# Designing a nanobody against molybdenum cofactor biosynthesis protein B

The target is molybdenum cofactor biosynthesis protein B from *Caldiarchaeum subterraneum*, and the binder is a nanobody (VHH) of 113 residues.

Target sequence: MKPHEQHRAESPHNLRIAVLTASSSRYYKKIRNEAYVDESGENAVQKLRDLGHNVEYLGVVNDDILMIRSTVLTALEKGFDVVVITGGTGLSPRDVTIEALRPLFDKEVEGWGELFRVESYREIGSAAALSRTTAGIVNGRLIIALPGSPEAVRLALKLLGPEIPHIIHIARKT

Starting nanobody: QVQLQESGGGLVQPGGSLRLSCAASGTTSNLVNMGWYRQAPGKERELVASIIRGGITGYAESVEGRFTISRDNVKNTLYLQMNSLKPEDTAMYYCRDEFPESWGQGTQVTVSS

Computed backbone of the complex, before any changes:
């Protein structure tokens, strides 16, 4: 058995996951008690559940560094193993998800962005160069920031989703 | 199940100070992250400051260095000390518990000469 196959066989299942959507428009609808649709967040929930995990929270945060950071840290304090944030990763001044999260990392999963852009290139060509994503470890827990489109969420979770238990196992191995 | 009650707002001159309080009651054993939000007339509600159990704090850039958030875990009370107040700090101020979401009714802060 190859080493990574042994690590996967020993990796935890049934991880507790929070999914957050960074979206100003959805956030303001939420606090106004207005209806909204979160296709990407719902797709992320379903895909992660299909992988056998406990997705216990789907929520919306504003495109605000303080709110994103404090909400993620709260999820970690409440015992979530993984936090997946979709949205707010583009290049506009309001896109602050990566800037909010990267300073929290003990270690960044640096190859993740490279893999995502290579595979995204096969679907959307050179526009993939504009795609930002990151993943990192905070005290043995995994934080993942993804682009907000349903297509980007689908690709990202196809690629990274199966590796989540392995990443957690390695991050917690003393 | 958690009820939040803000107090301490009022009218103050520019450069003045106020201290806001937020008393939490009900099922308070799991108050991990509490925050102060504000909403100025015609604007959206924004996070101003947050504090996590264990004392980690965060502030919006517009208030950093002027506002101080603190909490008393024995009394289950959240505070916001607001110094060097400016007219642009005029807003309704709300306290919030993040998980599960609970909001107070708000307290008005008005900064004018």
């Amino acid at each position: 058995m190859k080493p990574h196959e042994q690590h996967r066989a020993e990796s935890p299942h049934n991880l507790r996951i929070a999914v957050l959507t960074a979206s100003s428009s959805r956030y303001y609808k939420k606090i106004r008690n207005e209806a909204y649709v979160d296709e990407s967040g719902e797709n992320a929930v379903q895909k992660l559940r299909d992988l056998g995990h406990n997705v216990e929270y789907l929520g919306v945060v504003n495109d605000d560094i303080l709110m994103i950071r404090s909400t993620v840290l709260t999820a970690l304090e409440k015992g979530f193993d993984v936090v997946v944030i979709t949205g707010g990763t583009g290049l506009s001044p309001r896109d602050v998800t990566i800037e909010a999260l990267r300073p929290l990392f003990d270690k960044e999963v640096e190859g993740w962005g490279e893999l995502f852009r290579v595979e995204s290139y096969r679907e959307i060509g050179s526009a993939a160069a504009l795609s930002r994503t990151t993943a990192g470890i905070v005290n043995g827990r995994l934080i993942i920031a993804l682009p907000g489109s349903p297509e980007a969420v689908r690709l990202a979770l196809k690629l990274l989703g199966p590796e989540i238990p392995h990443i957690i196992h390695i991050a917690r191995k003393t | 199940q958690v009820q939040l009650q803000e107090s301490g707002g009022g009218l103050v001159q520019p450069g003045g100070s106020l201290r806001l309080s937020c008393a939490a009651s009900g099922t308070t054993s799991n108050l991990v992250n509490m925050g102060w939000y504000r909403q100025a007339p015609g604007k959206e509600r924004e996070l101003v400051a947050s504090i996590i159990r264990g004392g980690i704090t965060g502030y919006a850039e517009s208030v950093e260095g002027r506002f101080t958030i603190s909490r008393d875990n024995v009394k289950n009370t959240l505070y916001l000390q607001m110094n060097s107040l400016k007219p642009e700090d005029t807003a309704m101020y709300y306290c919030r518990d993040e998980f599960p979401e609970s909001w107070g009714q708000g307290t008005q802060v008005t900064v004018s000469s």

The site is mostly helical. It centres on the target stretch from Leu66 to Lys78, which mixes hydrophobic, small polar and charged side chains. It also takes in a helical patch from Tyr27 to Arg32, Tyr57 on a strand and Phe80 in a loop.

All structures and binding outcomes here are computed predictions, not measurements. Residues are numbered sequentially along each chain, without an antibody numbering scheme. Each design mutates the best nanobody so far, called the incumbent.

## 1. Ile52Val

Binder Ile52, in CDR2, rests against target Leu73. Is Ile52Val harmful or helpful to the complex?

Harmful, according to the prediction, so the starting design remains the incumbent. The variant cannot be placed on the target with confidence. Valine is one carbon shorter than isoleucine and may not reach far enough to cover the hydrophobic Leu73.

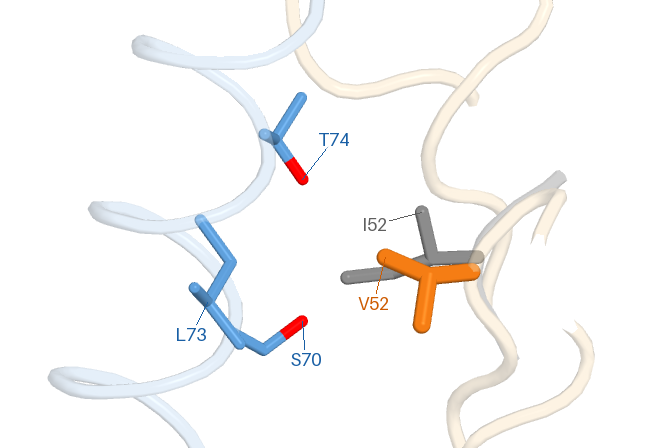
Ile52Val is shown with the old side chain in gray, the new one in orange, and target Ser70, Leu73 and Thr74 in blue. Each close-up shows one of several predicted models, with close polar atoms joined by dashes; the text goes by what most predictions agree on, which may be fewer bonds.

## 2. Phe99Tyr

Binder Phe99, in CDR3, nestles among target Tyr57, Thr71, Thr74, Ala75 and Lys78, and makes a backbone hydrogen bond to that lysine. What happens to binding if Phe99Tyr is introduced?

Predicted binding decreases sharply, and Phe99 stays. No reliable model of the complex emerges. Tyrosine adds only a hydroxyl, which suggests that this pocket lacks either room for it or a partner to hydrogen-bond with it.

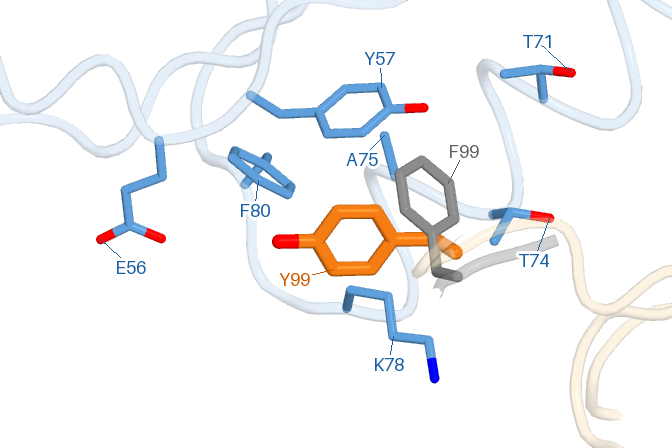
Phe99Tyr is shown among target Tyr57, Thr71, Thr74, Ala75, Lys78 and Phe80.

## 3. Ser50Met

Binder Ser50, in CDR2, only grazes target Leu66 and Ser70. What is the net effect of altering the incumbent by Ser50Met?

A net loss in predicted binding, so the mutation is dropped. How the variant would sit is uncertain. A light contact does not always mean an empty cavity, and methionine may be too long for this space.

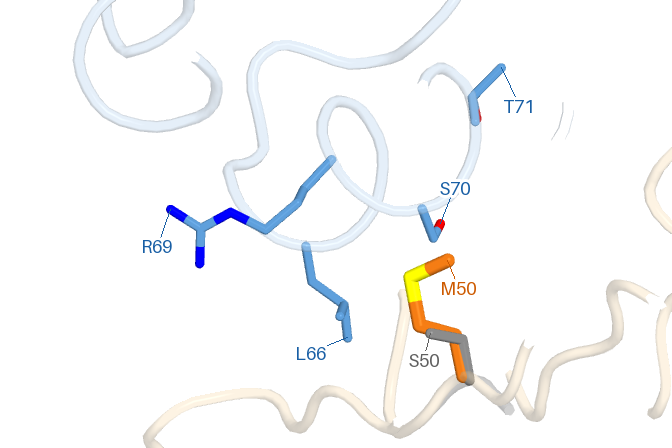
Ser50Met is laid onto the incumbent's pose beside target Leu66, Arg69, Ser70 and Thr71.

## 4. Asn30Gly

Binder Asn30, in CDR1, makes slight contact with target Lys78. Is the Asn30Gly variant a stronger binder than the incumbent, or a weaker one?

A weaker one, as modelled, and Asn30 is retained. The prediction settles on no clear binding arrangement. So faint a contact hardly explains the loss, but glycine frees the backbone and might loosen CDR1.

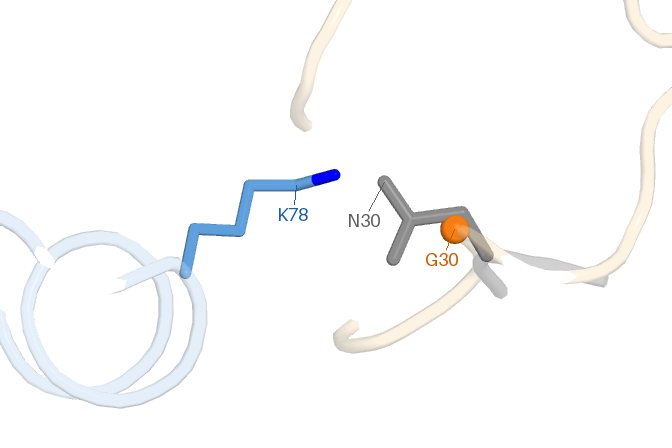
Asn30Gly is shown near target Lys78.

## 5. Glu101Gly

Binder Glu101, in CDR3, forms a salt bridge with target Lys30. Is Glu101Gly a neutral change as far as binding goes?

No, it is predicted to be beneficial, and this design becomes the incumbent. Gly101 has no lasting contact with the target, but binder Phe99 now also reaches target Phe80. Exposed salt bridges often contribute little because water competes for both charges. Giving this one up for a more flexible backbone may let CDR3 seat itself better.

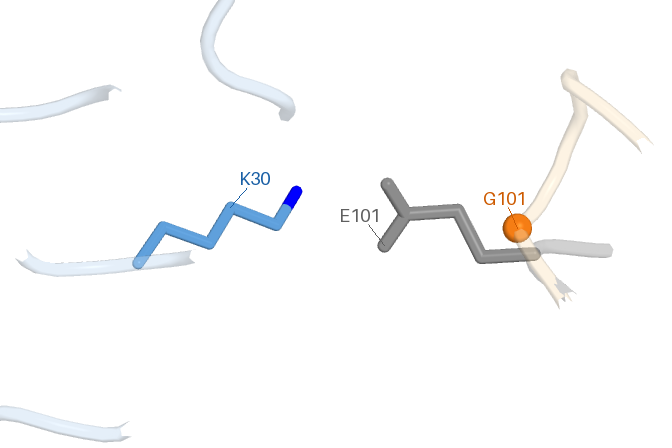
Glu101Gly is shown near target Lys30.

## 6. Tyr59Gly

Binder Tyr59, in CDR2, just brushes target Leu66. Would you rate Tyr59Gly as positive, negative or null for affinity?

Negative, most likely, with a large predicted loss, so the incumbent stands. The variant has no dependable bound structure. The small contact does not account for so large an effect; the ring may instead support neighbouring parts of the nanobody.

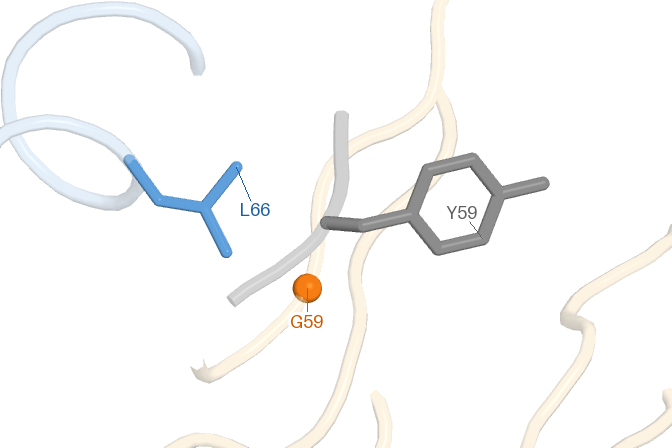
Tyr59Gly is shown near target Leu66.

## 7. Glu98Met

Binder Glu98, in CDR3, has no consistent contact with the target. Does Glu98Met harm or help the complex?

It is predicted to harm it greatly, and the incumbent is unchanged. The nanobody's position becomes uncertain. The mutation trades a charge for a hydrophobic chain next to binder Phe99 and might disturb how the loop sits, but the contacts offer no explanation.

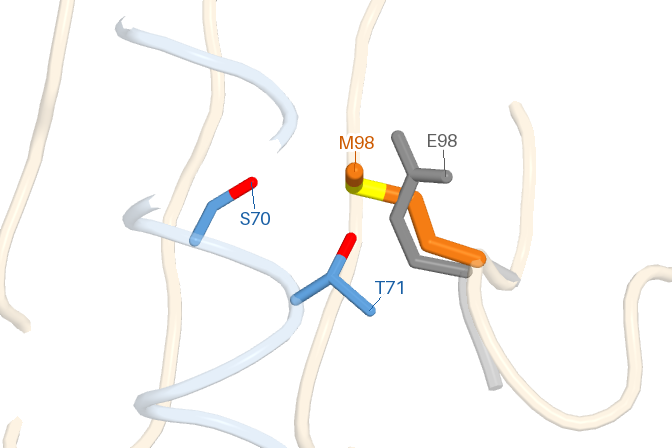
Glu98Met is laid onto the incumbent's pose beside target Ser70 and Thr71.

## 8. Phe99Met

The binder's CDR3 residue Phe99 now touches target Tyr57, Thr71, Thr74, Ala75, Lys78 and Phe80. Suppose Phe99Met is introduced: what happens to binding?

Predicted binding increases, and Met99 joins Gly101 in the incumbent. Methionine keeps the backbone hydrogen bond to Lys78 and the same packing partners, apart from Phe80. Since tyrosine fares badly here, the pocket seems to prefer a nonpolar side chain, and a flexible one may fit its shape better than a rigid ring.

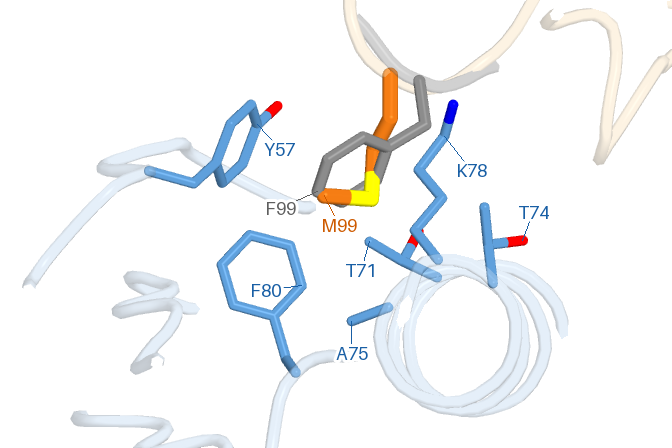
Phe99Met is shown among target Tyr57, Thr71, Thr74, Ala75, Lys78 and Phe80.

## 9. Asn30Tyr

In this incumbent, binder Asn30 of CDR1 makes a backbone hydrogen bond to target Lys78. What net effect does Asn30Tyr have on binding?

A large net loss is computed, and the mutation is discarded. There is no trustworthy complex to inspect. Tyrosine could in principle make the same backbone bond, so its failure, alongside that of glycine, suggests that asparagine helps shape the loop.

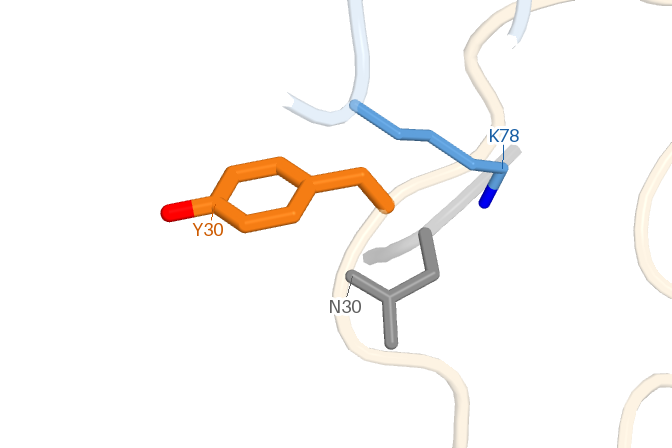
Asn30Tyr is shown near target Lys78.

## 10. Glu98Met

Binder Glu98, now beside Met99 in CDR3, lightly touches target Lys78. Which better describes the Glu98Met variant: stronger than the incumbent, or weaker?

Stronger, by prediction, and it becomes the incumbent. Met98 lies against target Ser70 and Thr74. Binder Asn33 gains packing and a hydrogen bond with target Glu77, and binder Ser50 gains a hydrogen bond to target Ser70. In exchange, binder Asn30 loses its bond to target Lys78, and binder Val32 leaves target Thr74 and Glu77.

The same mutation fares far worse in design 7, where the only difference is phenylalanine at binder position 99. Perhaps two flexible methionines can settle together against the helix where a methionine and a ring cannot. A mutation's value can depend on its neighbours.

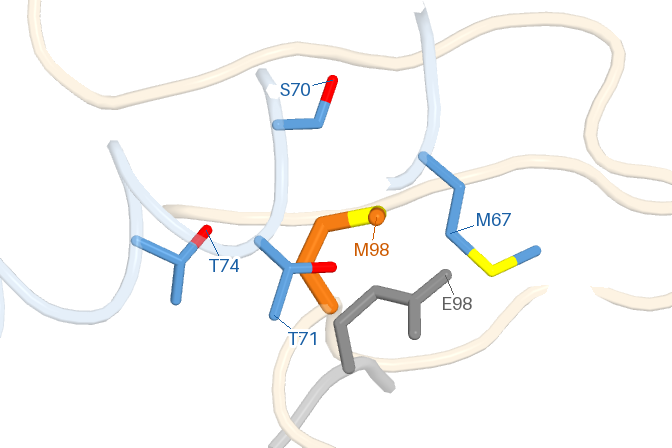
Glu98Met is shown with target Met67, Ser70, Thr71 and Thr74.

## 11. Arg53Asp

Binder Arg53, in CDR2, lies against target Glu77 and forms a salt bridge with it. Is Arg53Asp neutral for binding?

No, it is predicted to be highly detrimental, so Arg53 stays. The variant finds no convincing position on the target. The likely cause is charge reversal, which replaces an attraction to Glu77 with repulsion between carboxylates.

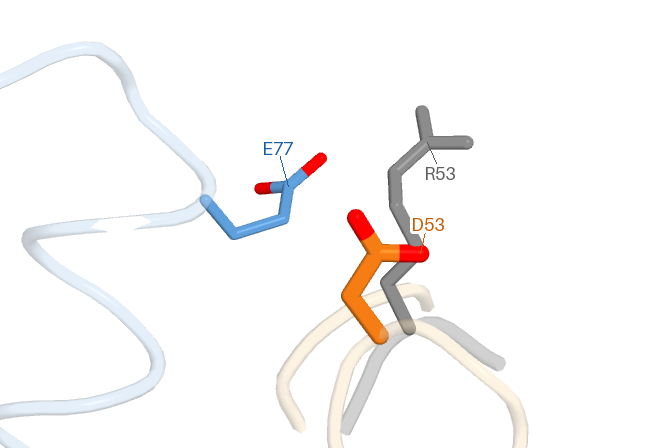
Arg53Asp is laid onto the incumbent's pose beside target Glu77.

## 12. Asn30Arg

Binder Asn30, in CDR1, no longer holds any regular contact with the target. Is Asn30Arg positive, negative or null for affinity?

Most likely negative: predicted affinity falls steeply, and the incumbent stands. The bound arrangement is unresolved, and no lost contact explains the result. With glycine, tyrosine and arginine all doing worse, a role for asparagine within CDR1 looks more plausible.

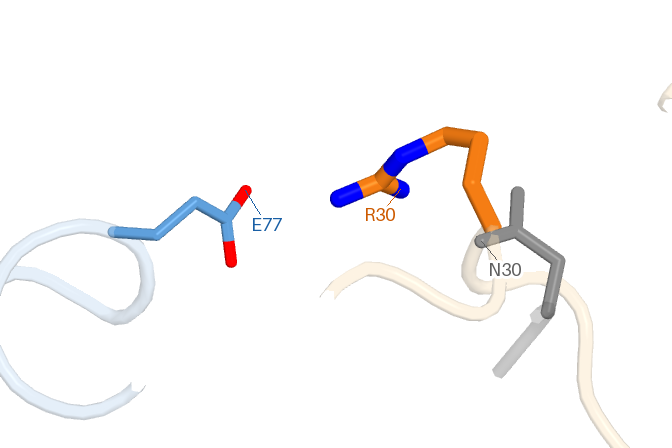
Asn30Arg is laid onto the incumbent's pose with target Glu77.

## 13. Asn33Asp

Binder Asn33, in CDR1, sits against target Thr74 and Glu77 and hydrogen-bonds to the latter. Is Asn33Asp harmful or helpful?

Harmful to the modelled complex, so Asn33 is kept. Asp33 still touches Thr74 but loses its contacts with Glu77. Asparagine's amide can donate a hydrogen bond to a carboxylate. Aspartate, though similar in shape, normally cannot, and its charge probably repels Glu77.

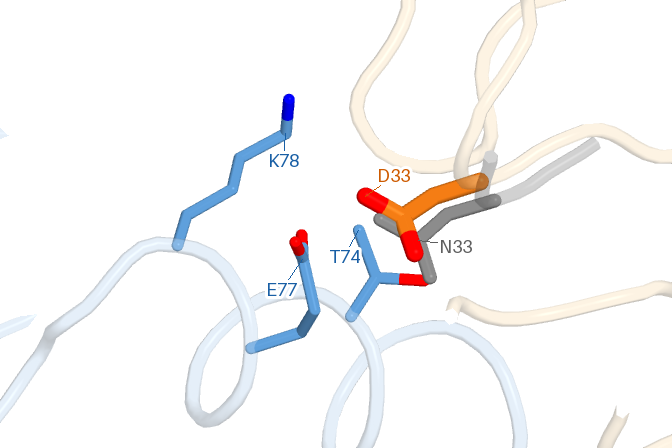
Asn33Asp is shown with target Thr74, Glu77 and Lys78.

## 14. Leu31Ile and Pro100Asp

Binder Leu31, in CDR1, makes no sustained target contact, while binder Pro100, in CDR3, skims target Tyr57. What happens to binding when Leu31Ile and Pro100Asp are introduced together?

Predicted binding increases, and both mutations enter the incumbent. Ile31 likewise makes no sustained contact, and Asp100 only brushes target Tyr57 and Lys78. Binder Met99 gains a backbone hydrogen bond to Tyr57 and loses its seemingly intermittent contact with target Phe80. Binder Asn33 stops packing against target Glu77 but keeps its hydrogen bond.

Removing proline may free the backbone to make the new bond, and aspartate may suit the nearby lysine. Neither mutation is tested alone, however, so neither can take the credit.

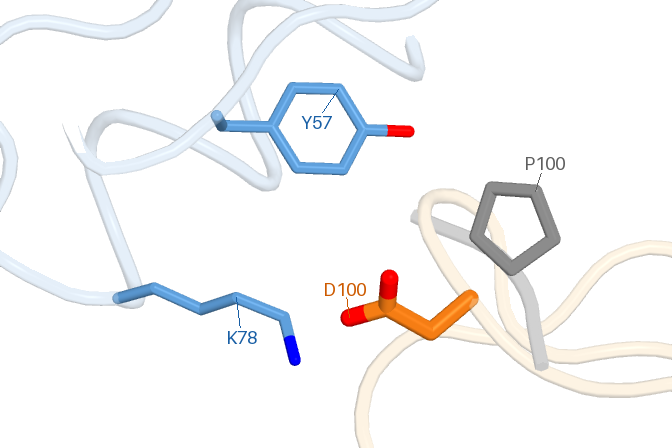
Pro100Asp is shown with target Tyr57 and Lys78.

## 15. Ile52Phe and Asp97Glu

Binder Ile52, in CDR2, now contacts target Leu73 and Glu77, and binder Asp97, in CDR3, forms a salt bridge with target Lys78. What is the net effect of Ile52Phe with Asp97Glu?

A net loss in computed binding, and neither is kept. Glu97 preserves the bridge to Lys78. Phe52 touches target Ser70 and Leu73 but not Glu77, and binder Arg53 loses both its packing and its salt bridge with Glu77. The bulky ring may displace the neighbouring arginine, although the effects of the two mutations cannot be separated.

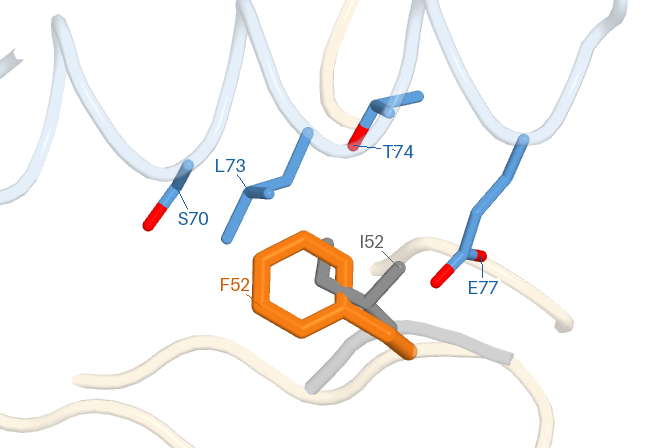
Ile52Phe is shown with target Ser70, Leu73, Thr74 and Glu77.

## 16. Ser50Asn

Binder Ser50, in CDR2, now hydrogen-bonds to target Ser70. Does Ser50Asn give a stronger binder than the incumbent, or a weaker one?

A much weaker one is predicted, and Ser50 remains. The variant cannot be positioned reliably. Asparagine is polar and methionine is not, yet both do worse here, which points to size as the probable problem.

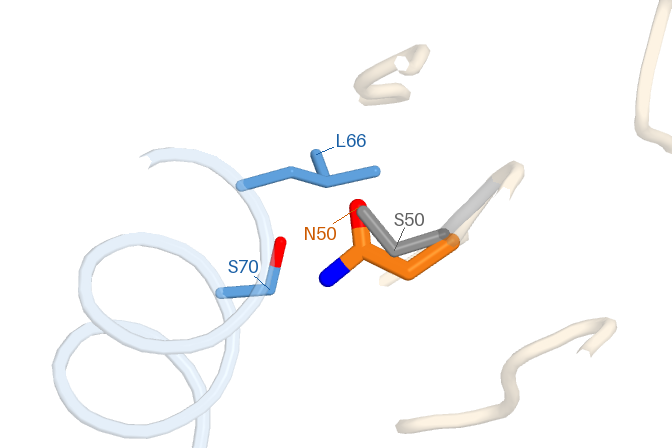
Ser50Asn is laid onto the incumbent's pose beside target Leu66 and Ser70.

## 17. Tyr59Arg

Binder Tyr59, in CDR2, still makes only glancing contact with target Leu66. Is Tyr59Arg a neutral change?

No, it is strongly detrimental in the prediction, and the incumbent holds. Arg59 also grazes Leu66, so the contacts do not explain the loss. As with glycine, removing the aromatic ring may deprive the binding surface of support.

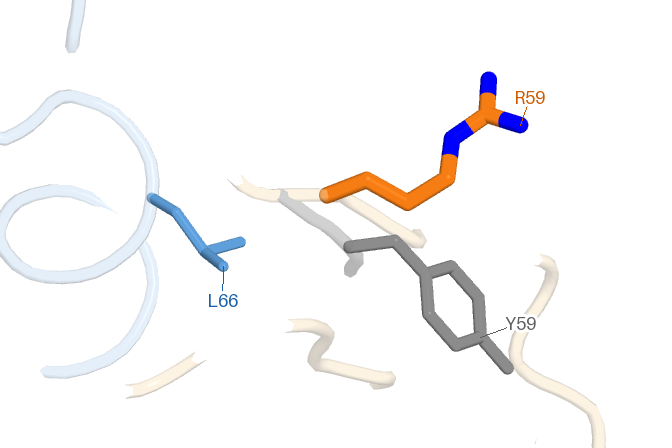
Tyr59Arg is shown near target Leu66.

## The best design and what this target wants

Design 14 is the best overall, with far better predicted binding than the start. It carries Leu31Ile, Glu98Met, Phe99Met, Pro100Asp and Glu101Gly.

Final nanobody: QVQLQESGGGLVQPGGSLRLSCAASGTTSNIVNMGWYRQAPGKERELVASIIRGGITGYAESVEGRFTISRDNVKNTLYLQMNSLKPEDTAMYYCRDMMDGSWGQGTQVTVSS

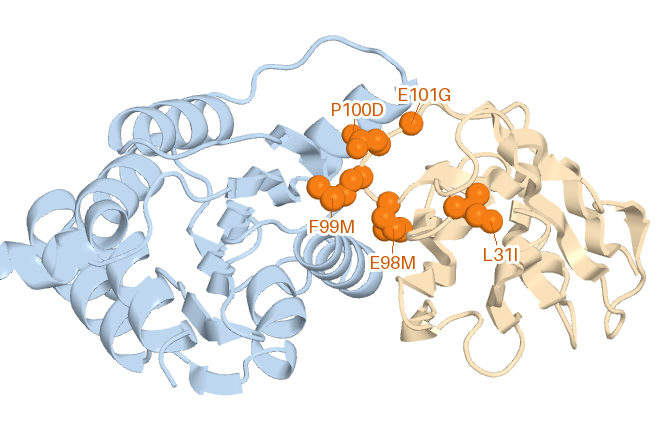
The whole final complex is shown with the target in pale blue, the binder in pale orange and the side chains that differ from the start as orange spheres.

The predictions favor flexible, nonpolar side chains at binder positions 98 and 99. Met99 fits among target Tyr57, Thr74, Ala75 and Lys78, with a backbone hydrogen bond to Tyr57. Met98 covers target Ser70 and Thr74, and is favored beside Met99 but not beside Phe99. Glycine is preferred to glutamate at binder position 101, while Ile31 and Asp100 are supported only as a pair.

Around this core, the predictions favor matched polar partners. Target Glu77 takes a hydrogen bond from binder Asn33 and a salt bridge from binder Arg53. Target Lys78 pairs with binder Asp97, and target Ser70 with the small binder Ser50. A medium-sized hydrophobic residue, binder Ile52, covers target Leu73. The binder's framework also contributes, though these positions are untested: Leu47 meets target Leu66 and Met67, Glu44 meets target Tyr28 and Arg32, and Arg45 meets target Ile31.

In the binder, the predictions disfavor aspartate at positions 33 and 53 facing target Glu77, larger side chains at 50, the shorter valine at 52 and tyrosine at 99. They also favor keeping binder Asn30 and Tyr59, where every replacement tried lowers predicted binding even though both have little contact with the target.